# Reading a minibinder's interface with segregation and condensation protein B

The starting design is a 68-residue helical minibinder that lays its third helix across its target, segregation and condensation protein B from Bacillota.

Target sequence: MRLSELEAVVESLLFIAGDAVPLASIAQTIELDQATTRAVVLSLADKYEKEKRGLRIVEIADAYQMCTAAECFEYIRNMYKSPQRQGLTQSLLETLAIIAYKQPMTRAQVEEIRGVNSDHAVTKLLEKRLICEVGRADTPGKPILFGTSKEFLRYFGFKSIRELPPLEEENPEEAKEKDAETEFHT

Starting binder: RREEVRERFFERLSRRVGLSPQELGEIFWSVAEEFEDEDEDASIDELIRRGLRFLLKFFFRRVIRRQQ

Modelled complex:
Amino acid sequence: MRLSELEAVVESLLFIAGDAVPLASIAQTIELDQATTRAVVLSLADKYEKEKRGLRIVEIADAYQMCTAAECFEYIRNMYKSPQRQGLTQSLLETLAIIAYKQPMTRAQVEEIRGVNSDHAVTKLLEKRLICEVGRADTPGKPILFGTSKEFLRYFGFKSIRELPPLEEENPEEAKEKDAETEFHT
Amino acid sequence: RREEVRERFFERLSRRVGLSPQELGEIFWSVAEEFEDEDEDASIDELIRRGLRFLLKFFFRRVIRRQQ
Repeated sequence: MRLSELEAVVESLLFIAGDAVPLASIAQTIELDQATTRAVVLSLADKYEKEKRGLRIVEIADAYQMCTAAECFEYIRNMYKSPQRQGLTQSLLETLAIIAYKQPMTRAQVEEIRGVNSDHAVTKLLEKRLICEVGRADTPGKPILFGTSKEFLRYFGFKSIRELPPLEEENPEEAKEKDAETEFHT
Repeated sequence: RREEVRERFFERLSRRVGLSPQELGEIFWSVAEEFEDEDEDASIDELIRRGLRFLLKFFFRRVIRRQQ
């Protein structure tokens, strides 16, 4: 099999994976030793860089991943309309954590716990679809109640909201397990 | 090896949550042993999920304690 054909196979493997692929896995797939496989991957990576393509191949430990070129980052960011960062800021994480643990909550209730205006954070979490309207409070004005969404579960890798990390009080009883139940359980 | 995984973890988590790698390092110093126990076979995506879950709890506790 010619080098160009091996490179095309490697290119396809890295494209479909969507994440880093161990060198050993690539080598097993194309039925070559790891040293030869590495040379093929590096040859392909070099072509992407010399041709100034929109993609790159990066090495992470003994794995390879196809990713976008750093030179294209500004354009990619503009397409997704993220003014500062694509991720969650400290303010968004605080607000999201309050809603996750205390839902359902109104905006005013979130502000009371945070001690600062939370309009921006609530609006951003709605835009990111990490929170959603779950009802209205039975108080004057019928303010919206917020809770976590299905997208929240996907973002944090939960199967259900019950998988939220437990809040230990001042005594981390999880390490002590069931000393009280064991004694009373008898 | 494990230092490379840890560096990649903080770099990617920093991009997800808008905190600097230094800030994340300060938050995650108490969980460094967990990464060493599981880091050889754990995927970076699994480590990121664990990091995101920890950050929820961390920020909730910090907000609540700040009120007290």

On helix 3, the binder's L52, L56, F59, F60 and V63 face a largely nonpolar surface that includes target L93, A97, I98, Y101 and F156. Binder R62 and R66 form salt bridges with target E94, while the end of helix 1 and the following loop meet target L88, Q90 and L93.

All structures and binding changes here are computed, and none has been checked by measurement. Each variant is built on the baseline, the best design so far, and swaps always refer to the binder.

## 1. E4R/G18D/K57I

E4 has no steady target contact, G18 grazes target R85 and L88, and K57 lies against target P165 and L167 while hydrogen-bonding to the backbone of P166. Is predicted binding diminished in E4R/G18D/K57I?

No, it is enhanced, and this becomes the baseline. In the loop, D18 makes a backbone hydrogen bond with target L88 and touches T89. On helix 3, I57 trades the hydrogen bond for contact with target Y101. R4 stays unengaged. Either new contact could help, but no swap is tested alone.

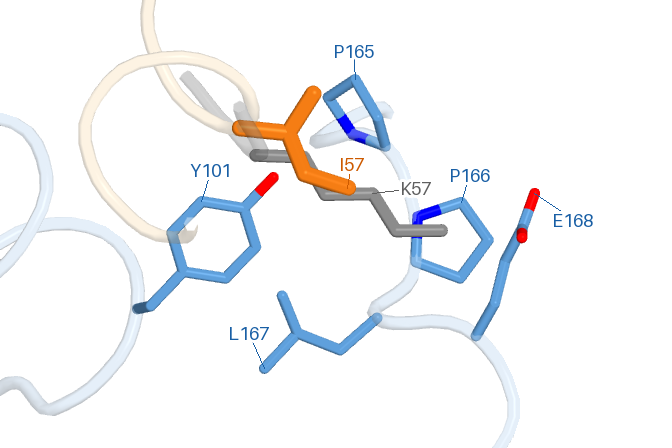
K57I, with the old side chain in gray, the new one in orange, and target Y101, P165, P166 and L167 in blue. These views use one predicted model apiece and draw its polar contacts as dashes; a bond that most other predictions lack is treated as absent in the text.

## 2. L19N

The loop residue L19 rests against target Q90 and L93. Does L19N compromise binding?

Yes, predicted binding is severely compromised. N19 keeps neither contact, and binder L56 loses touch with target F158 and L164. A small polar amide probably cannot replace leucine's nonpolar reach.

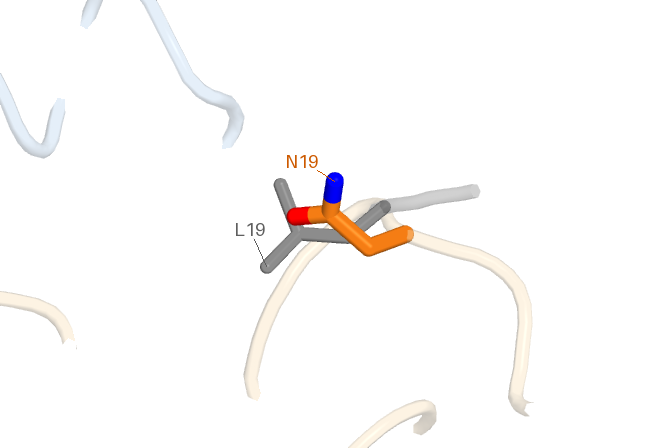
L19N, with the old binder overlaid on the new pose and no target residue near enough to draw.

## 3. D18E/L56V/F60L

D18 lies along target L88 and T89. L56 nestles among target L96, A97, F152, F156, F158 and L164, and F60 covers target A97, I98, Y101, K102 and L167. What verdict describes the predicted consequence of D18E/L56V/F60L?

Decline, and a large one. E18 preserves the loop contacts, but V56 loses target L96 and F158 while gaining Y101, and L60 loses target K102. Shrinking both helix residues may leave the interface underfilled.

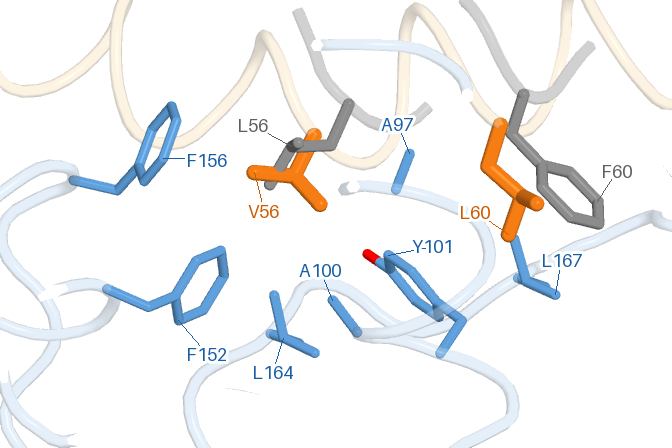
L56V and F60L among target A97, Y101, F152, F156, L164 and L167.

## 4. R15Q

In this baseline, R15 on helix 1 has no lasting contact with the target. Should R15Q be considered a gain-of-binding variant?

No, the predicted effect is neutral, and the swap is not kept. Q15 only brushes target G87, so there seems to be little for either side chain to contribute.

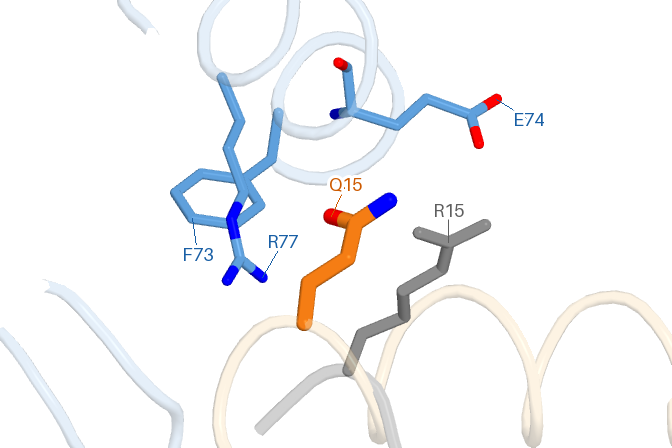
R15Q near target F73, E74 and R77.

## 5. R16Y

R16, on helix 1, pairs its backbone with target L88 and both touches and hydrogen-bonds to target Y155. Would you agree that R16Y makes a better binder than the baseline?

The prediction agrees: it binds better and becomes the new baseline. Y16 gives up the side-chain hydrogen bond to target Y155 but keeps the packing and the bonds made by its own backbone. An aromatic ring may suit that neighbor better. In this baseline, binder R12 and R15 also form salt bridges with target E74.

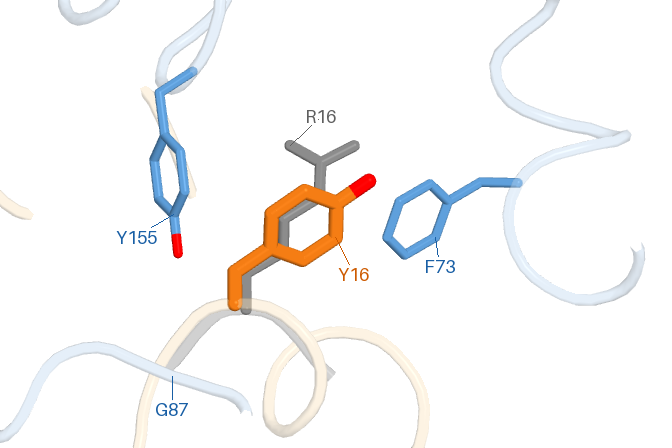
R16Y beside target F73, G87 and Y155.

## 6. L19V

L19 still leans on target Q90 and L93, and valine is a shorter nonpolar alternative. Is L19V predicted to bind more strongly?

No, it appears to bind far more weakly. V19 touches target Q90 but misses L93, and the binder shifts position. Together with L19N, this suggests that the site needs leucine's length as well as its nonpolar character.

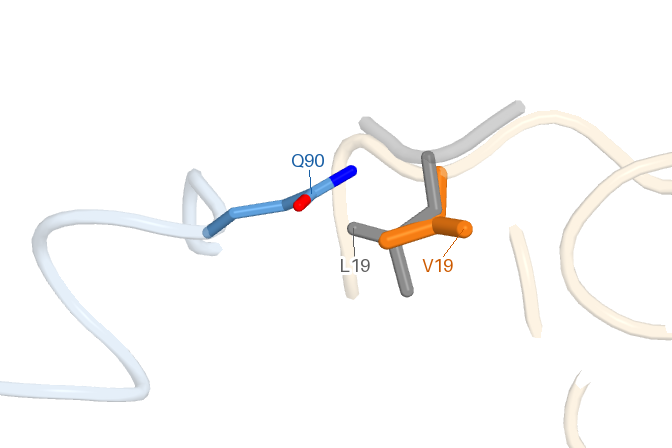
L19V beside target Q90, with the old binder overlaid on the new pose.

## 7. L47V

L47 sits on helix 3 without steadily touching the target. Is predicted binding diminished in L47V?

Yes, greatly diminished. V47 is likewise unengaged, and binder R62 loses its hydrogen bond to target Q90. The contacts do not explain so large a drop. Valine favors helices less than leucine does and might unsettle the binder's own fold.

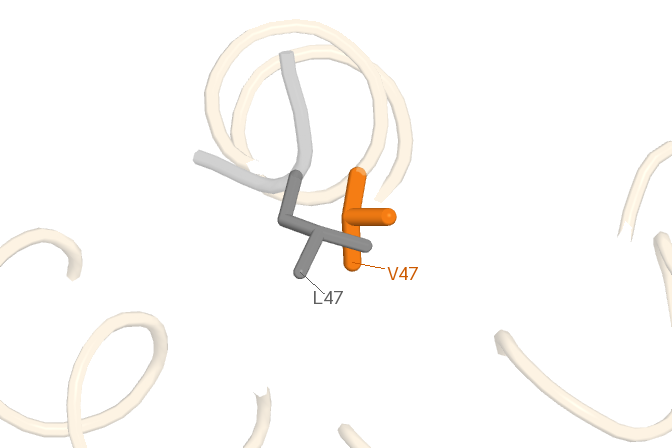
L47V, with no target residue close enough to show.

## 8. L52Q

L52, on helix 3, presses against target F156. Does L52Q compromise binding?

Yes, modelled binding falls sharply. Q52 hydrogen-bonds to the backbone of target Y155, but both it and binder L55 lose contact with target F156. The polar bond seems a poor exchange for nonpolar cover over that ring.

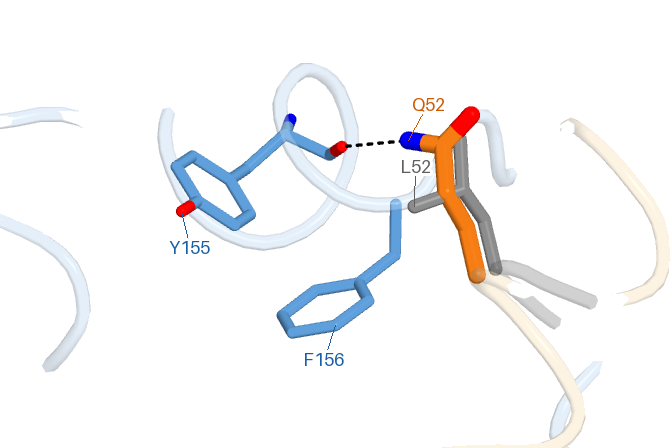
L52Q next to target Y155 and F156.

## 9. R12Y/R15Q/I57K

R12 and R15 pair with target E74, R15 also touches target R77, and I57 meets target Y101, P165 and L167. What does R12Y/R15Q/I57K bring for predicted binding?

Decline. Y12 and Q15 make no steady contacts, and K57 regains the bond to target P166 but loses Y101. The cost could come from the missing salt bridges, the reduced packing or both.

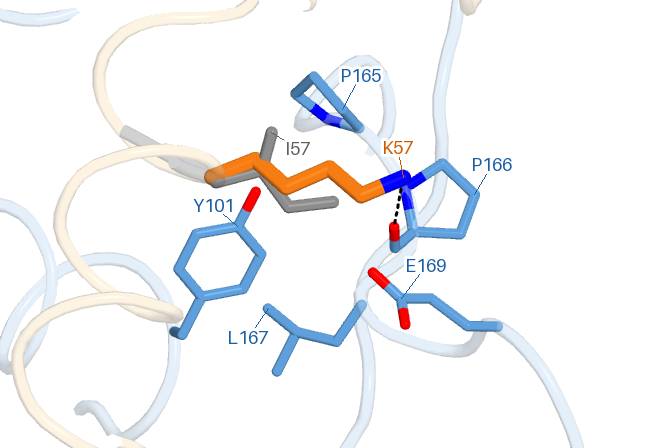
I57K alongside target Y101, P165, P166 and L167.

## 10. R15E/Y16E/F59M

R15 contacts target E74 and R77, Y16 rests on target Y155, and F59 on helix 3 spans target Q90, L93 and E94. Does R15E/Y16E/F59M count as a gain-of-binding variant?

No, it is predicted to lose substantially. E15 and E16 form salt bridges with target R77 and R85, respectively, and M59 keeps the same neighbors. However, position 16 no longer packs against target Y155, and binder L56 loses target L96 and A97. The new charge pairs apparently cannot offset the lost packing.

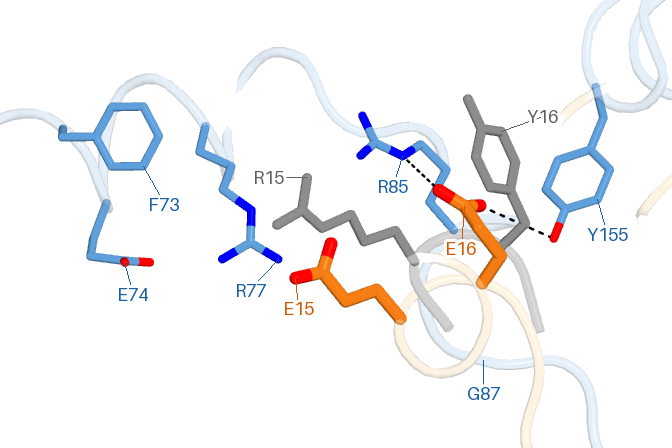
Y16E and R15E near target E74, R77, R85 and Y155.

## 11. R15Q/F59M/F60Y

R15 pairs with target E74, while F59 and F60 line the target helix from Q90 to K102. Suppose someone claims that R15Q/F59M/F60Y beats the baseline: do you agree or disagree?

The prediction disagrees, as the variant binds worse. Q15 loses the salt bridge, while M59 and Y60 keep their predecessors' partners. Methionine's flexibility or tyrosine's added hydroxyl may fit less well, though the contacts single out neither.

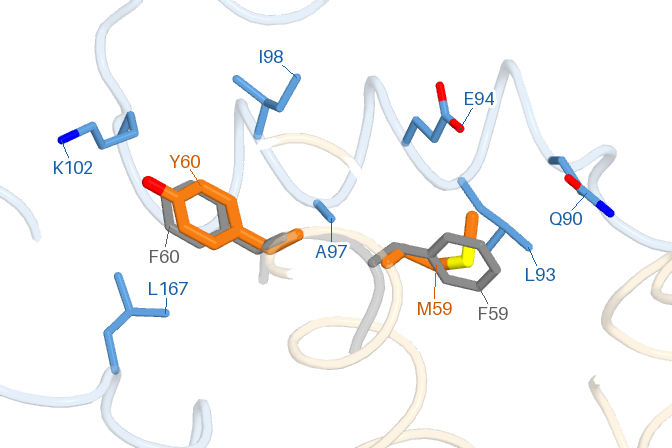
F60Y and F59M against target Q90, L93, E94, A97, I98, K102 and L167.

## 12. R15K

R15 forms a salt bridge with target E74 but also lies near the like charge of target R77. Is R15K predicted to bind more strongly?

No, it appears comparable, and the baseline stands. K15 has no steady target contact, which suggests that arginine's interactions here bring little net benefit.

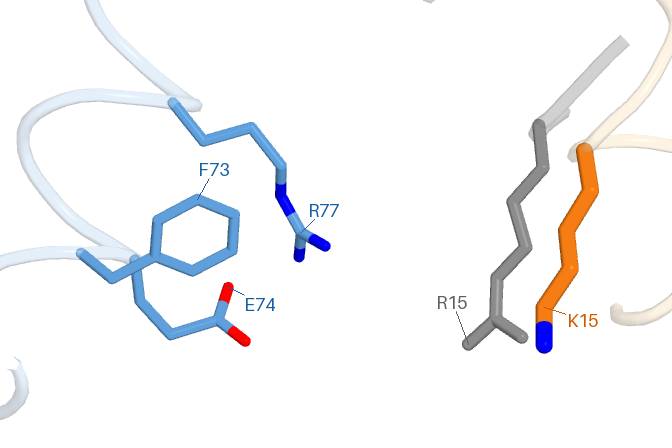
R15K near target F73, E74 and R77.

## 13. E23R/L52I/F59Y

E23 on helix 2 grazes target Q90, L52 touches target F156, and F59 covers target Q90, L93 and E94. Is predicted binding diminished in E23R/L52I/F59Y?

Yes, by a wide margin. I52 and Y59 keep those partners and R23 skims target T182 and E183, but the binder shifts, and its L19, R53 and L55 each lose an interaction. Altered branching at 52 or the hydroxyl at 59 could disturb the seating, although the swaps cannot be separated.

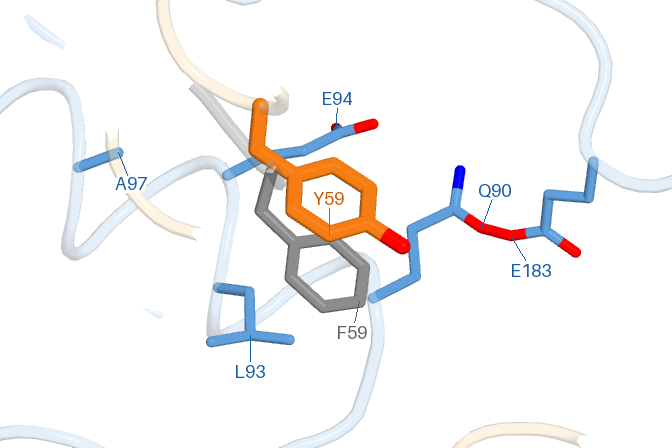
F59Y among target Q90, L93, E94, A97 and E183.

## 14. R12M/L19N/R62N

R12 pairs with target E74, L19 sits against target Q90 and L93, and R62 on helix 3 hydrogen-bonds to that same Q90. Does R12M/L19N/R62N compromise binding?

Yes, predicted binding is badly compromised. No reliable bound arrangement emerges, so new contacts cannot be read. L19N is damaging alone and is a plausible contributor here.

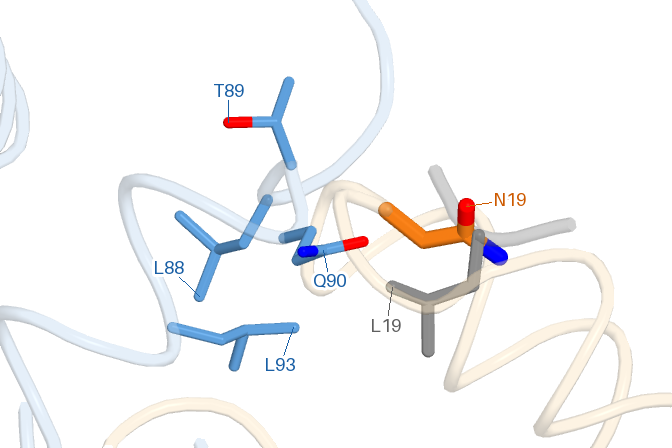
L19N near target L88, T89, Q90 and L93, with the variant overlaid on the earlier design's pose.

## 15. R15T/L56W/Q67Y

R15 meets target E74 and R77, and L56 fills the pocket around target L96 and F156. Q67, at the end of helix 3, touches target I113 and bonds to the backbone of R114. Which word sums up the predicted effect of R15T/L56W/Q67Y?

Decline, and a steep one. The binder cannot be placed with confidence. Tryptophan may be too bulky for the pocket, but the other swaps could share the blame.

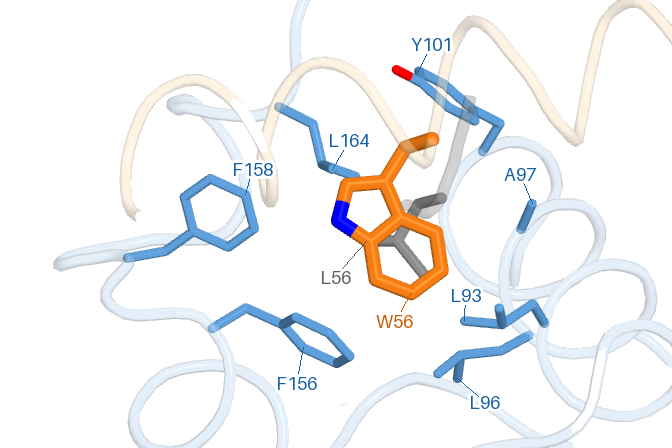
L56W among target L93, L96, A97, Y101, F156, F158 and L164.

## 16. E23Q

E23 makes only glancing contact with target Q90. Should E23Q be considered a gain-of-binding variant?

No, predicted binding is about the same, so E23 stays. Q23 gains a hydrogen bond to target Q90 as binder R62 loses its own, and the changes may simply cancel.

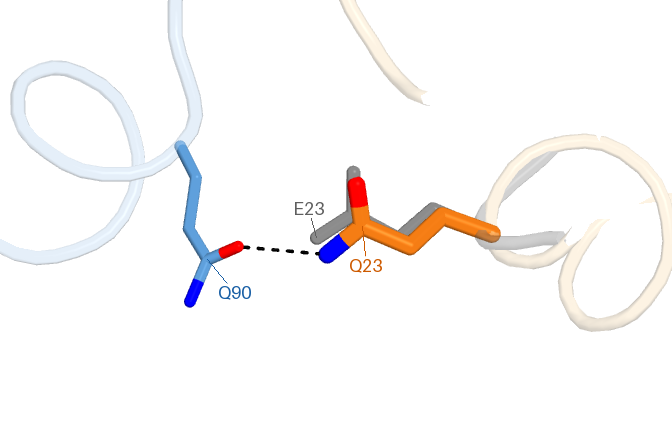
E23Q beside target Q90, with the old binder overlaid on the new pose.

## 17. R15P/R53Q/Q67N

R15 pairs with target E74, and Q67 meets target I113 and R114. R53 on helix 3 bonds to the backbone of target G157, touches F158 and forms a salt bridge with E163. Would you agree that R15P/R53Q/Q67N outperforms the baseline?

The prediction says otherwise: it binds worse. Q53 and N67 add hydrogen bonds to the backbones of target F156 and I113, respectively, but the salt bridges from positions 15 and 53 vanish, and P15 merely brushes target G87. Lost charge pairing or proline's strain on helix 1 could be responsible.

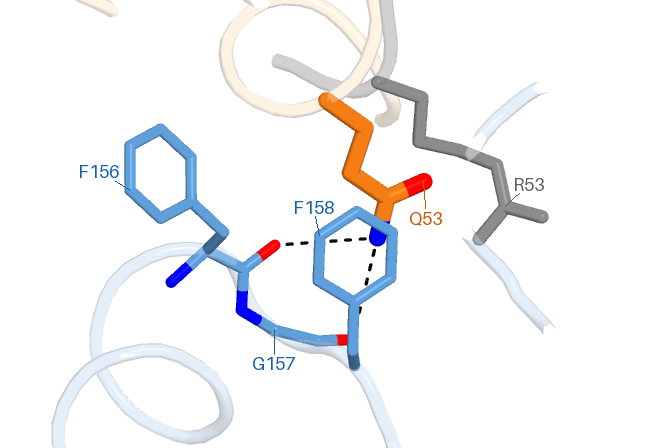
R53Q beside target F156, G157 and F158, with the old binder overlaid on the new pose.

## What the target wants from a binder

The best design is variant 5, which carries E4R/R16Y/G18D/K57I. It is predicted to bind far better than the start, with a confidently modelled interface.

Final binder: RRERVRERFFERLSRYVDLSPQELGEIFWSVAEEFEDEDEDASIDELIRRGLRFLLIFFFRRVIRRQQ

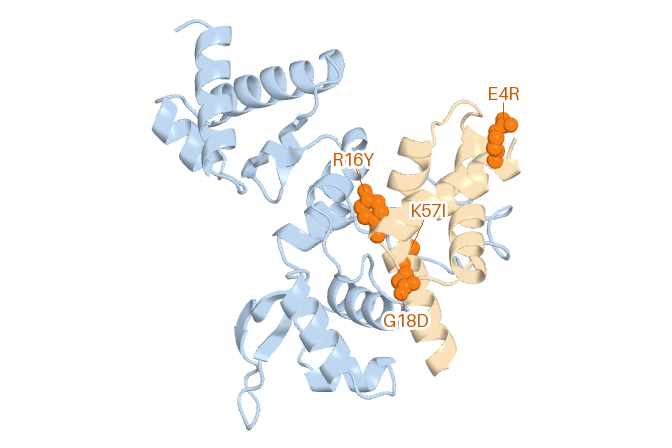
The final complex, with the target in pale blue, the binder in pale orange and the side chains changed from the start as orange spheres.

The predictions favor a closely fitted nonpolar face on helix 3. Binder L52 and L55 cover target F156, L56 fills the adjoining pocket, and binder F59, F60 and V63 follow the target helix containing L93 and I98. Isoleucine appears to suit position 57, although the evidence at 56, 57, 59 and 60 comes only from combined swaps. At the edges, binder R53, R62 and R66 supply polar partners for target E163, Q90 and E94.

Around the end of helix 1, the predictions favor tyrosine at 16 against target Y155, backbone pairing from 16 and 18 to target L88, and leucine at 19 reaching target L93. Positions 15 and 23 tolerate the mild swaps tested alone.

They argue against shortening L19, making 19 or 52 polar, or trading packing for extra polar bonds. They also counsel caution about resizing L56, and about assuming that a residue such as L47 is free to change because it makes no steady contact with the target.